# Antibody variants against a Streptomyces DUF5133 protein

The target was a DUF5133 domain-containing protein from Streptomyces.

Target sequence: MITPQPQILRALLARYADARIMQFENDTAANRSVLDDIAYTLCVTTGTCGIEEALATADDFLAGQQRAARAPRLSAPDTTPVSPTLAA

Starting antibody Fv, numbered sequentially along each chain: VH: QVQLQQSGPRLVRPSQTLSLTCAISGDSVSSAGFADSWIRQSPSRGLEWLGRTYYRGSWNNDYAVSVKSRITVNPDTSRNQFTLQLNSVTPEDTALYYCAREIIAARNFGVFYWGQGTLVTVSS VL: QSALTQPASVSGSPGQSITISCTGTSSDIGGRDSVSWYQQHPDKAPKVLLYDVSKRPSGVSSRFSGSKSGNTASLTISGLQAEDQADYHCSSETYSKLYVFGGGTKLTVL

The two are predicted to dock like this:
């Protein structure tokens, strides 16, 4: 099991959210591929087989680190989410 | 394209349980990166976030303190929907109820999807 | 009682700029960068205008901008247009991982 730095894992999770937002704004094969690529990287980084497990594992790891975390240095602005498309 | 379609009664008597359902099309209720939530709106209180459900290895819930003792939000993966149950309602629970979908990862990125809204009146 | 404080109403004339404030505490606005703004026209569901304080979804006009300082977030609408007449709501994630809204601001375009 690879044990990533918390900052690296947080950055990867922010990239995942951005990809989700991009796919929401414009649901294209290219945007789905970006989302899938980041989801795959999360799976590899967390040693899991699916994105749901990857997110859960990442949450557990970061929760375990937070008691001694340097939260002020990790509070920098995250990535830009995409516009939601409201359902008719 | 993800769509949220609400259903449920528009009139509920005091002390009964308010139950609303939100059907999701175009994506799964268990889809990673989302939480599915209920938000209500009244003239006196404005928008009020009530609670959410989401899947992260198992099902999770977060509930607003003001309703935590009375609220349950449940997913139904077989029907691809999620429900609101609010127990022991009073006329102060009269509001326009929205189901909604939040984008979440390391944190909440906002409420991007909204249902059409259901006006629920609590009256004798 | 809303957790975040907004003015009840704001007005402006076409072409002007207006700003709507949203004040919270160190447990929400001050300590978080998860501030969002929603526009709501009569009889419609809210629609996200801004997230993460200042980020704008691709379908939202560049006339909408956001900022924060201390415990106060601000939405600025430049080049005010009649279609901007609506209710505006701010929101934030809290320290306890809950989500809260402001009381809402009715914008009137004169």
């Amino acid at each position: 099991m690879i044990t990533p730095q918390p900052q690296i894992l947080r950055a990867l999770l922010a990239r995942y959210a951005d990809a989700r937002i991009m796919q929401f704004e414009n649901d294209t094969a290219a945007n789905r591929s970006v989302l899938d690529d980041i989801a795959y990287t999360l799976c590899v980084t967390t040693g899991t087989c699916g994105i749901e497990e990857a997110l859960a594992t990442a949450d557990d790891f970061l929760a375990g680190q937070q008691r001694a975390a340097r939260a002020p240095r990790l509070s920098a602005p995250d990535t830009t989410p995409v516009s939601p498309t409201l359902a008719a | 394209q993800v769509q949220l379609q609400q259903s449920g009664p528009r009139l509920v008597r005091p002390s009964q349980t308010l139950s609303l359902t939100c059907a999701i099309s175009g994506d799964s209720v268990s889809s990673a990166g989302f939480a599915d939530s209920w938000i209500r709106q009244s003239p006196s209180r404005g928008l009020e976030w009530l609670g959410r459900t989401y899947y992260r290895g198992s099902w999770n819930n977060d509930y607003a303190v003001s309703v935590k003792s009375r609220i349950t939000v449940n997913p139904d993966t077989s029907r691809n929907q999620f429900t609101l149950q609010l127990n022991s309602v009073t006329p102060e629970d009269t509001a326009l109820y929205y189901c909604a979908r939040e984008i979440i990862a390391a944190r909440n990125f906002g409420v991007f999807y909204w249902g059409q809204g259901t006006l629920v009146t609590v009256s004798s | 009682q809303s957790a975040l404080t907004q003015p009840a109403s704001v007005s402006g004339s076409p072409g002007q700029s207006i700003t709507i404030s949203c004040t919270g505490t160190s447990s929400d606005i001050g300590g978080r960068d998860s501030v969002s703004w929603y526009q709501q026209h009569p009889d419609k569901a809210p629609k996200v205008l801004l997230y993460d304080v200042s980020k704008r979804p691709s379908g939202v006009s560049s006339r909408f901008s956001g900022s924060k300082s201390g415990n106060t977030a601000s939405l600025t609408i430049s080049g005010l247009q009649a279609e901007d007449q609506a209710d505006y709501h701010c929101s934030s994630e809290t320290y306890s991982k809950l989500y809260v809204f402001g009381g809402g601001t009715k914008l009137t375009v004169l």

Every verdict on binding came from a prediction, and structures and outcomes alike were computed rather than measured.

## Trial 1: heavy-chain Y113N

Heavy-chain Y113 in CDR-H3, which rested against target F24, was swapped for asparagine. Predicted binding was reduced, so the starting design remained the incumbent. The variant could not be placed reliably on the target, but a short amide probably made a poor substitute for a ring beside phenylalanine.

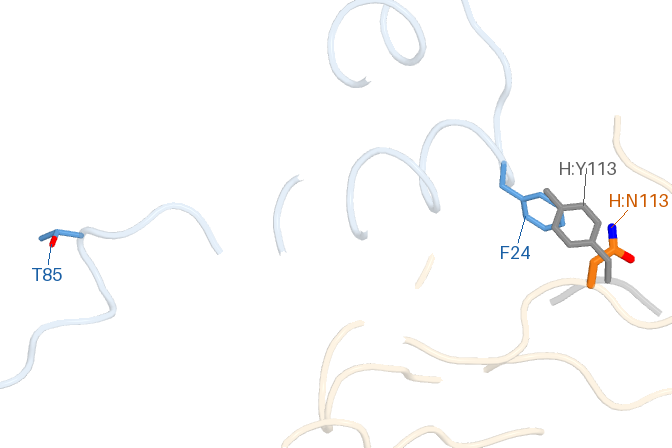
Heavy-chain Y113N near target F24 and T85, with the old side chain in gray, the new one in orange and target residues in blue. In every panel, a dashed line is a polar contact in that particular model; a bond that most other predictions lack is treated as absent in the text.

## Trial 2: light-chain S58D

In CDR-L2, light-chain S58 hydrogen-bonded to target E25 through its backbone and side chain. The swap to aspartate was computed to be unfavorable, and serine stayed. No dependable pose emerged, though repulsion between neighboring negative charges is a plausible cause.

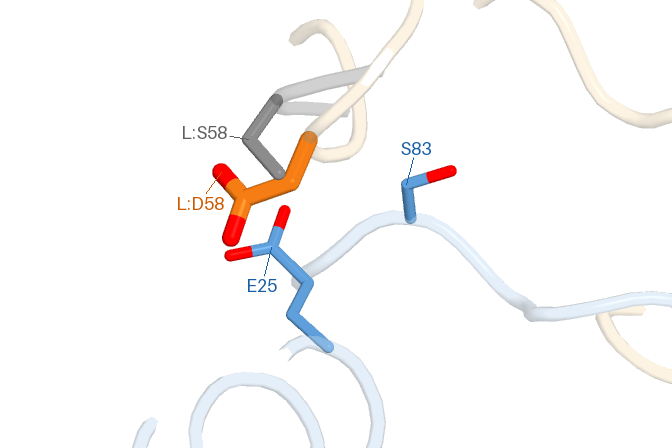
Light-chain S58D laid onto the earlier design's pose, with target E25 and S83.

## Trial 3: heavy-chain A106L

Leucine replaced heavy-chain A106, a CDR-H3 residue that touched target L13. Predicted binding was greatly improved, and this variant became the incumbent.

The leucine reached target R10 as well as L13. As the pose shifted, heavy-chain Q1 met target D27 and heavy-chain A105 met target A17, while light-chain S58 lost its side-chain hydrogen bond to target E25. A medium-sized residue may have filled the space along this helix better than alanine's methyl group.

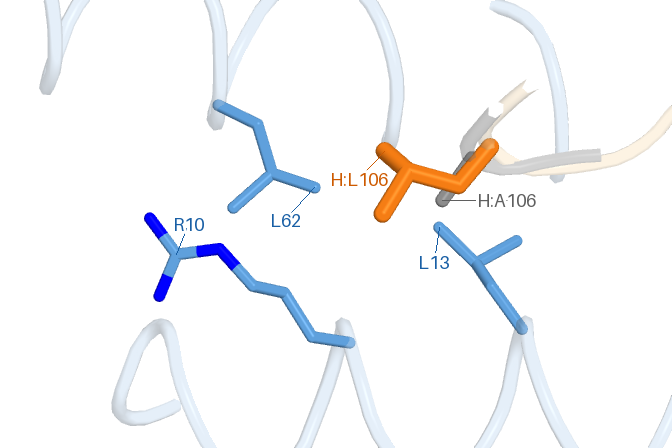
Heavy-chain A106L with target R10, L13 and L62.

## Trial 4: light-chain Y51D

Light-chain Y51, a framework residue lying against target I21, became aspartate. The predicted effect was strongly negative, and the incumbent stood. The resulting pose was uncertain. Most likely a small, charged group could not cover the nonpolar isoleucine as the ring had.

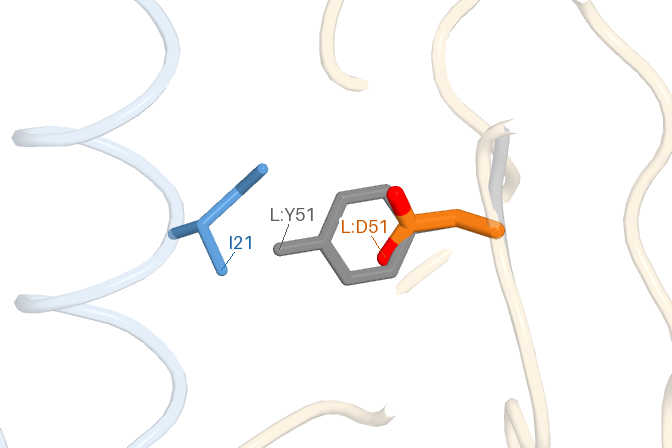
Light-chain Y51D laid onto the earlier design's pose, beside target I21.

## Trial 5: heavy-chain G33S

Heavy-chain G33 in CDR-H1 only grazed target Y16, R20 and L55. Serine here was computed to be highly unfavorable and was not kept.

The serine hydrogen-bonded to target Y16 and R20 and leaned on the latter. However, neighboring heavy-chain A32 lost its backbone hydrogen bonds to those same residues and its contact with target I51, instead bonding to target E52 and touching L55. Heavy-chain R56 also gained packing against target D59. The new bonds apparently came at the cost of a better arrangement of the loop.

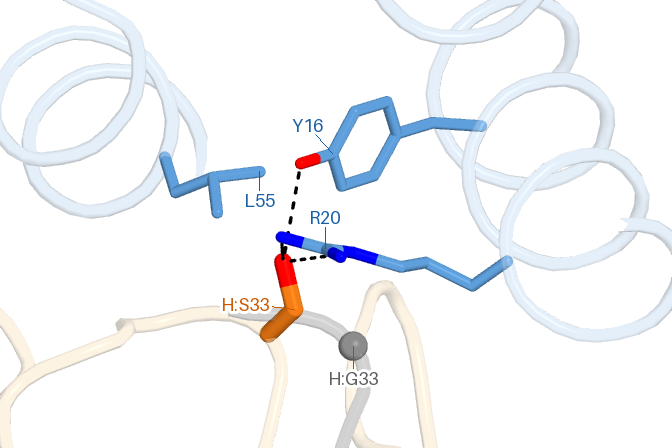
Heavy-chain G33S with target Y16, R20 and L55.

## Trial 6: heavy-chain A32T

Heavy-chain A32 sat against target I51 and E52 while its backbone bonded to target Y16 and R20. With threonine in its place, predicted binding was sharply reduced, so alanine stayed. The new contacts could not be trusted, but a side chain that branches close to the backbone may have crowded this part of CDR-H1.

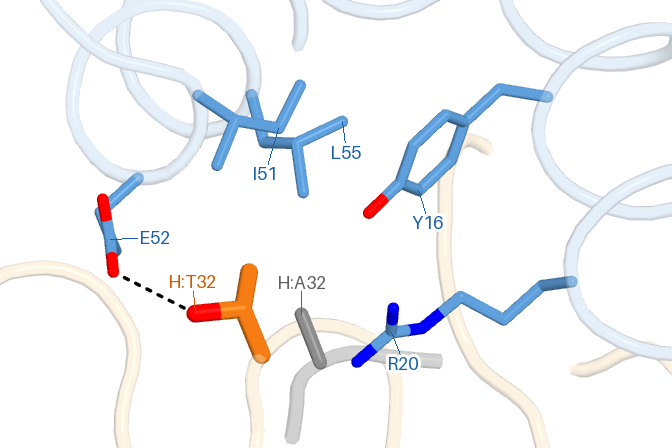
Heavy-chain A32T among target Y16, R20, I51, E52 and L55.

## Trial 7: heavy-chain G26E

This trial put glutamate at heavy-chain G26, a CDR-H1 position that just brushed target R32. Predicted binding was essentially unchanged, and the incumbent was retained. Despite its opposite charge, the glutamate also only skimmed the arginine, and heavy-chain Q1 lost its packing with target D27. The position was probably too peripheral to matter much.

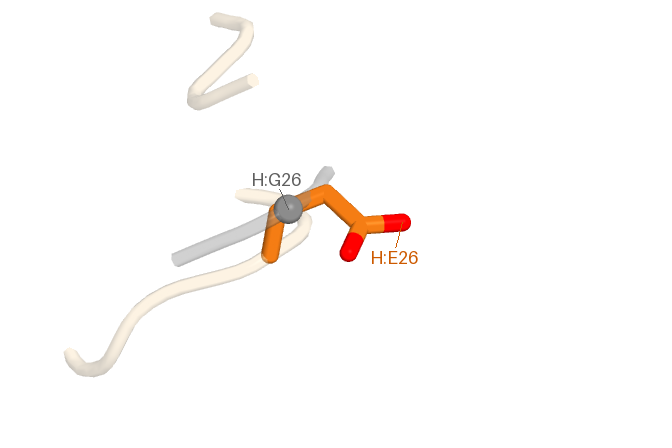
Heavy-chain G26E, with no target residue close enough to be drawn.

## Trial 8: heavy-chain L106F

Heavy-chain L106, in contact with target R10 and L13, was swapped for phenylalanine. The swap had a large negative predicted effect and was dropped.

The ring kept those partners and reached target L62, but the pose moved. Heavy-chain I103, A105 and F109 picked up target A17, L13 and A14, respectively. Meanwhile, heavy-chain A105 left target A17, heavy-chain Q1 left target D27, and light-chain V48 left target F24. The extra bulk seems to have forced a poorer overall fit.

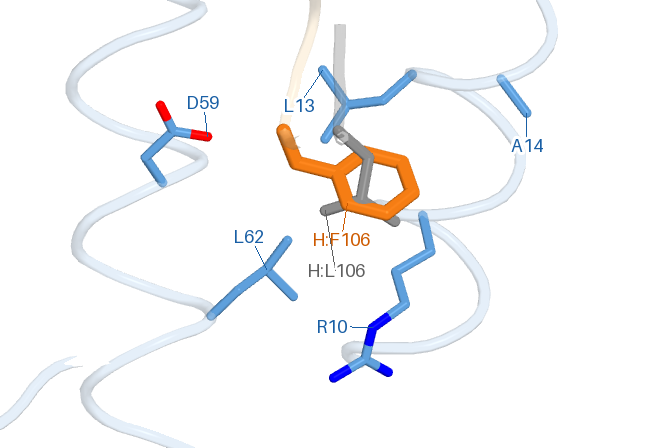
Heavy-chain L106F with target R10, L13, A14, D59 and L62.

## Trial 9: light-chain P57L

Light-chain P57 in CDR-L2 lay against target E25. Replacing it with leucine was computed to be favorable, giving a new incumbent that also carried heavy-chain A106L.

The leucine touched target F24 along with E25, although packing was lost between light-chain S58 and target E25, and between heavy-chain Q1 and target D27. The gain plausibly came from extending a nonpolar side chain to the target's aromatic ring.

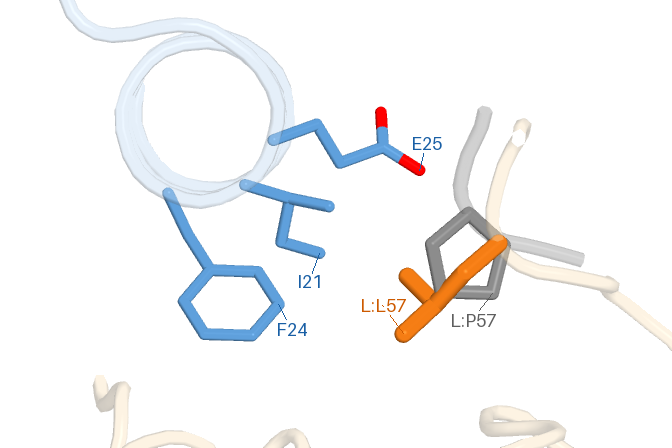
Light-chain P57L with target I21, F24 and E25.

## Trial 10: light-chain L57F

Phenylalanine took the place of light-chain L57, which spanned target F24 and E25. Predicted binding was greatly reduced, and leucine stayed. With no reliable pose to inspect, one can only suspect that the larger, rigid ring did not fit.

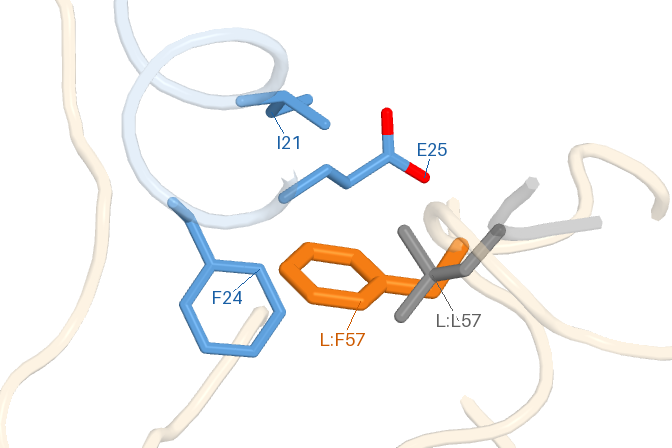
Light-chain L57F laid onto the earlier design's pose, near target I21, F24 and E25.

## Trial 11: heavy-chain L106N

Heavy-chain L106, still against target R10 and L13, became asparagine. The predicted effect was roughly neutral, so the incumbent kept its leucine.

Asparagine held on to target L13 but not R10. In the shifted pose, light-chain Y51 gained a hydrogen bond to target D18, while those from heavy-chain Q1 to target D27 and heavy-chain S31 to target R20 disappeared. Asparagine is polar but close to leucine in shape, which suggests that size mattered more here than hydrophobicity.

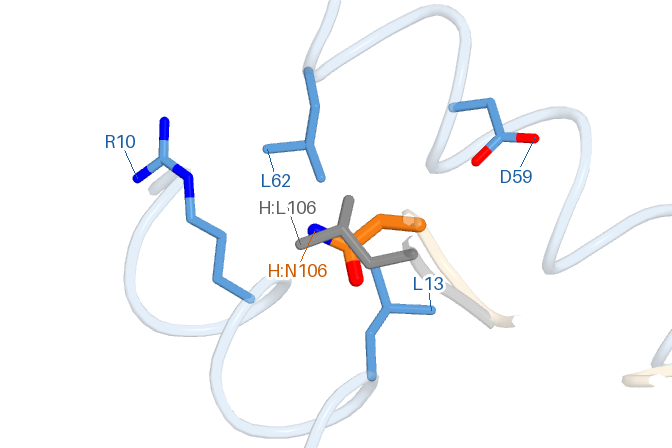
Heavy-chain L106N with target R10, L13, D59 and L62.

## Trial 12: heavy-chain F109W

In CDR-H3, heavy-chain F109 covered target A17 and I21. Tryptophan was computed to be very unfavorable there, leaving the incumbent in place. The variant's position on the target was unresolved, but the fused rings may have been too wide to sit so close to the helix.

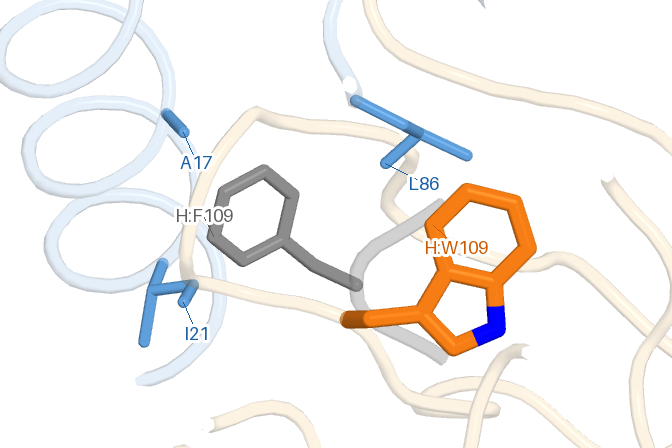
Heavy-chain F109W with target A17, I21 and L86.

## Trial 13: heavy-chain A32I

Isoleucine replaced heavy-chain A32, which touched target I51 and E52 and made backbone bonds to target Y16 and R20. A steep reduction in predicted binding followed, and the swap was discarded. No trustworthy pose was found. Like threonine, isoleucine branches next to the backbone, so crowding seems a likelier cause than polarity.

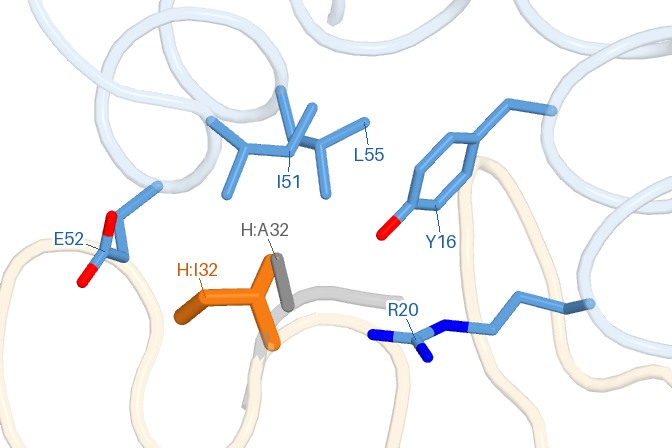
Heavy-chain A32I among target Y16, R20, I51, E52 and L55.

## Trial 14: light-chain L57K

Light-chain L57, beside target F24 and E25, was swapped for lysine. The predicted effect was markedly negative, and the incumbent held. Lysine can pair with glutamate, but the pose was too uncertain to show whether it did. Taken with the phenylalanine trial, this points to a site that suits a medium-sized, nonpolar residue.

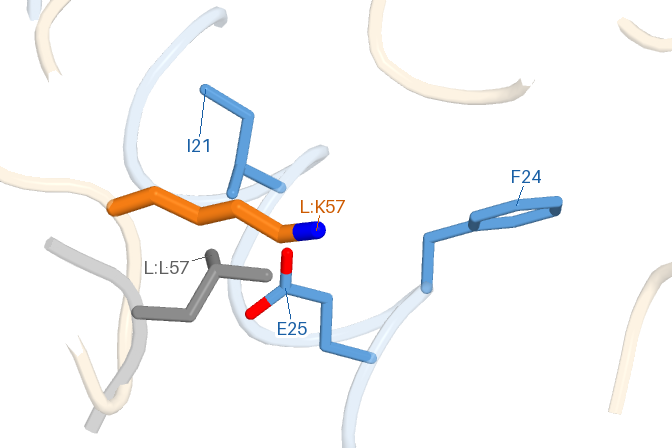
Light-chain L57K with target I21, F24 and E25.

## Trial 15: light-chain Y95F

Light-chain Y95 in CDR-L3 had no consistent contact with the target. Changing it to phenylalanine left predicted binding about the same, and tyrosine was retained. The pose shifted, but the new ring found no lasting partner either, so the hydroxyl had probably contributed little.

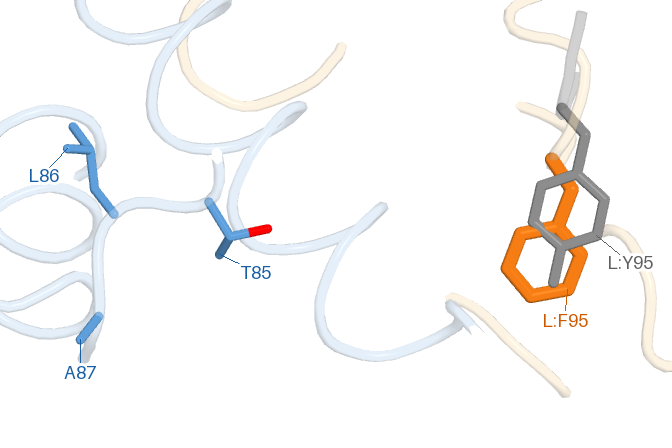
Light-chain Y95F with target T85, L86 and A87.

## Trial 16: heavy-chain F109Y

Heavy-chain F109, resting on target A17 and I21, became tyrosine. Predicted binding was improved by a wide margin, making this variant the incumbent. Tyrosine touched the same residues, so the contacts do not explain the gain. The pose did shift, and the hydroxyl may have encouraged a better seating without tryptophan's width.

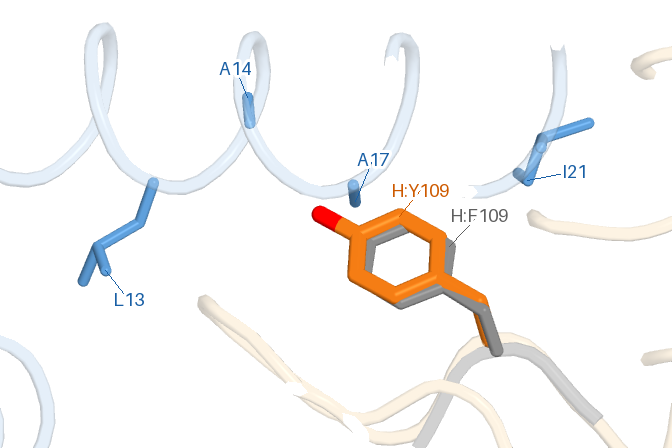
Heavy-chain F109Y with target L13, A14, A17 and I21.

## The final design: heavy-chain A106L and F109Y, light-chain P57L

The top-ranked variant carried these three swaps. Its predicted binding was greatly improved over the start, and its interface was modelled with confidence.

Final sequence: VH: QVQLQQSGPRLVRPSQTLSLTCAISGDSVSSAGFADSWIRQSPSRGLEWLGRTYYRGSWNNDYAVSVKSRITVNPDTSRNQFTLQLNSVTPEDTALYYCAREIIALRNYGVFYWGQGTLVTVSS VL: QSALTQPASVSGSPGQSITISCTGTSSDIGGRDSVSWYQQHPDKAPKVLLYDVSKRLSGVSSRFSGSKSGNTASLTISGLQAEDQADYHCSSETYSKLYVFGGGTKLTVL

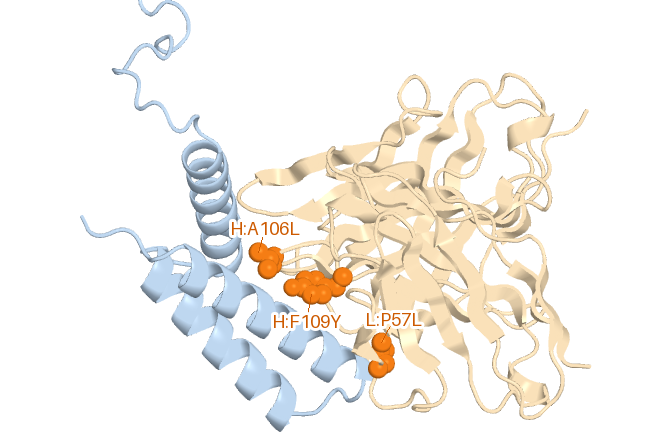
The whole final complex, with the target in pale blue, the binder in pale orange and the side chains that differ from the start as orange spheres.

## What this target wants from a binder

The predictions favored well-sized side chains along the target helix running from R10 to E25. Heavy-chain 106 did best with a medium-sized residue, leucine or asparagine, against target L13. Heavy-chain 109 preferred tyrosine over target A17 and I21, and light-chain 57 preferred leucine beside target F24 and E25. The predictions also favored keeping the rings of heavy-chain Y113 and light-chain Y51 on target F24 and I21, and the neutral, hydrogen-bonding light-chain S58 at target E25.

In CDR-H1, small residues at heavy-chain 32 and 33 came out ahead, probably because they let the backbone bond to target Y16 and R20. In CDR-H2, heavy-chain Y55 touched target E52 and heavy-chain R56 formed a salt bridge with target D59, though neither was varied.

The predictions argued against enlarging heavy-chain A32 or G33, placing phenylalanine at heavy-chain 106 or light-chain 57, and using tryptophan at heavy-chain 109. They also disfavored aspartate at light-chain 51 or 58 and lysine at light-chain 57.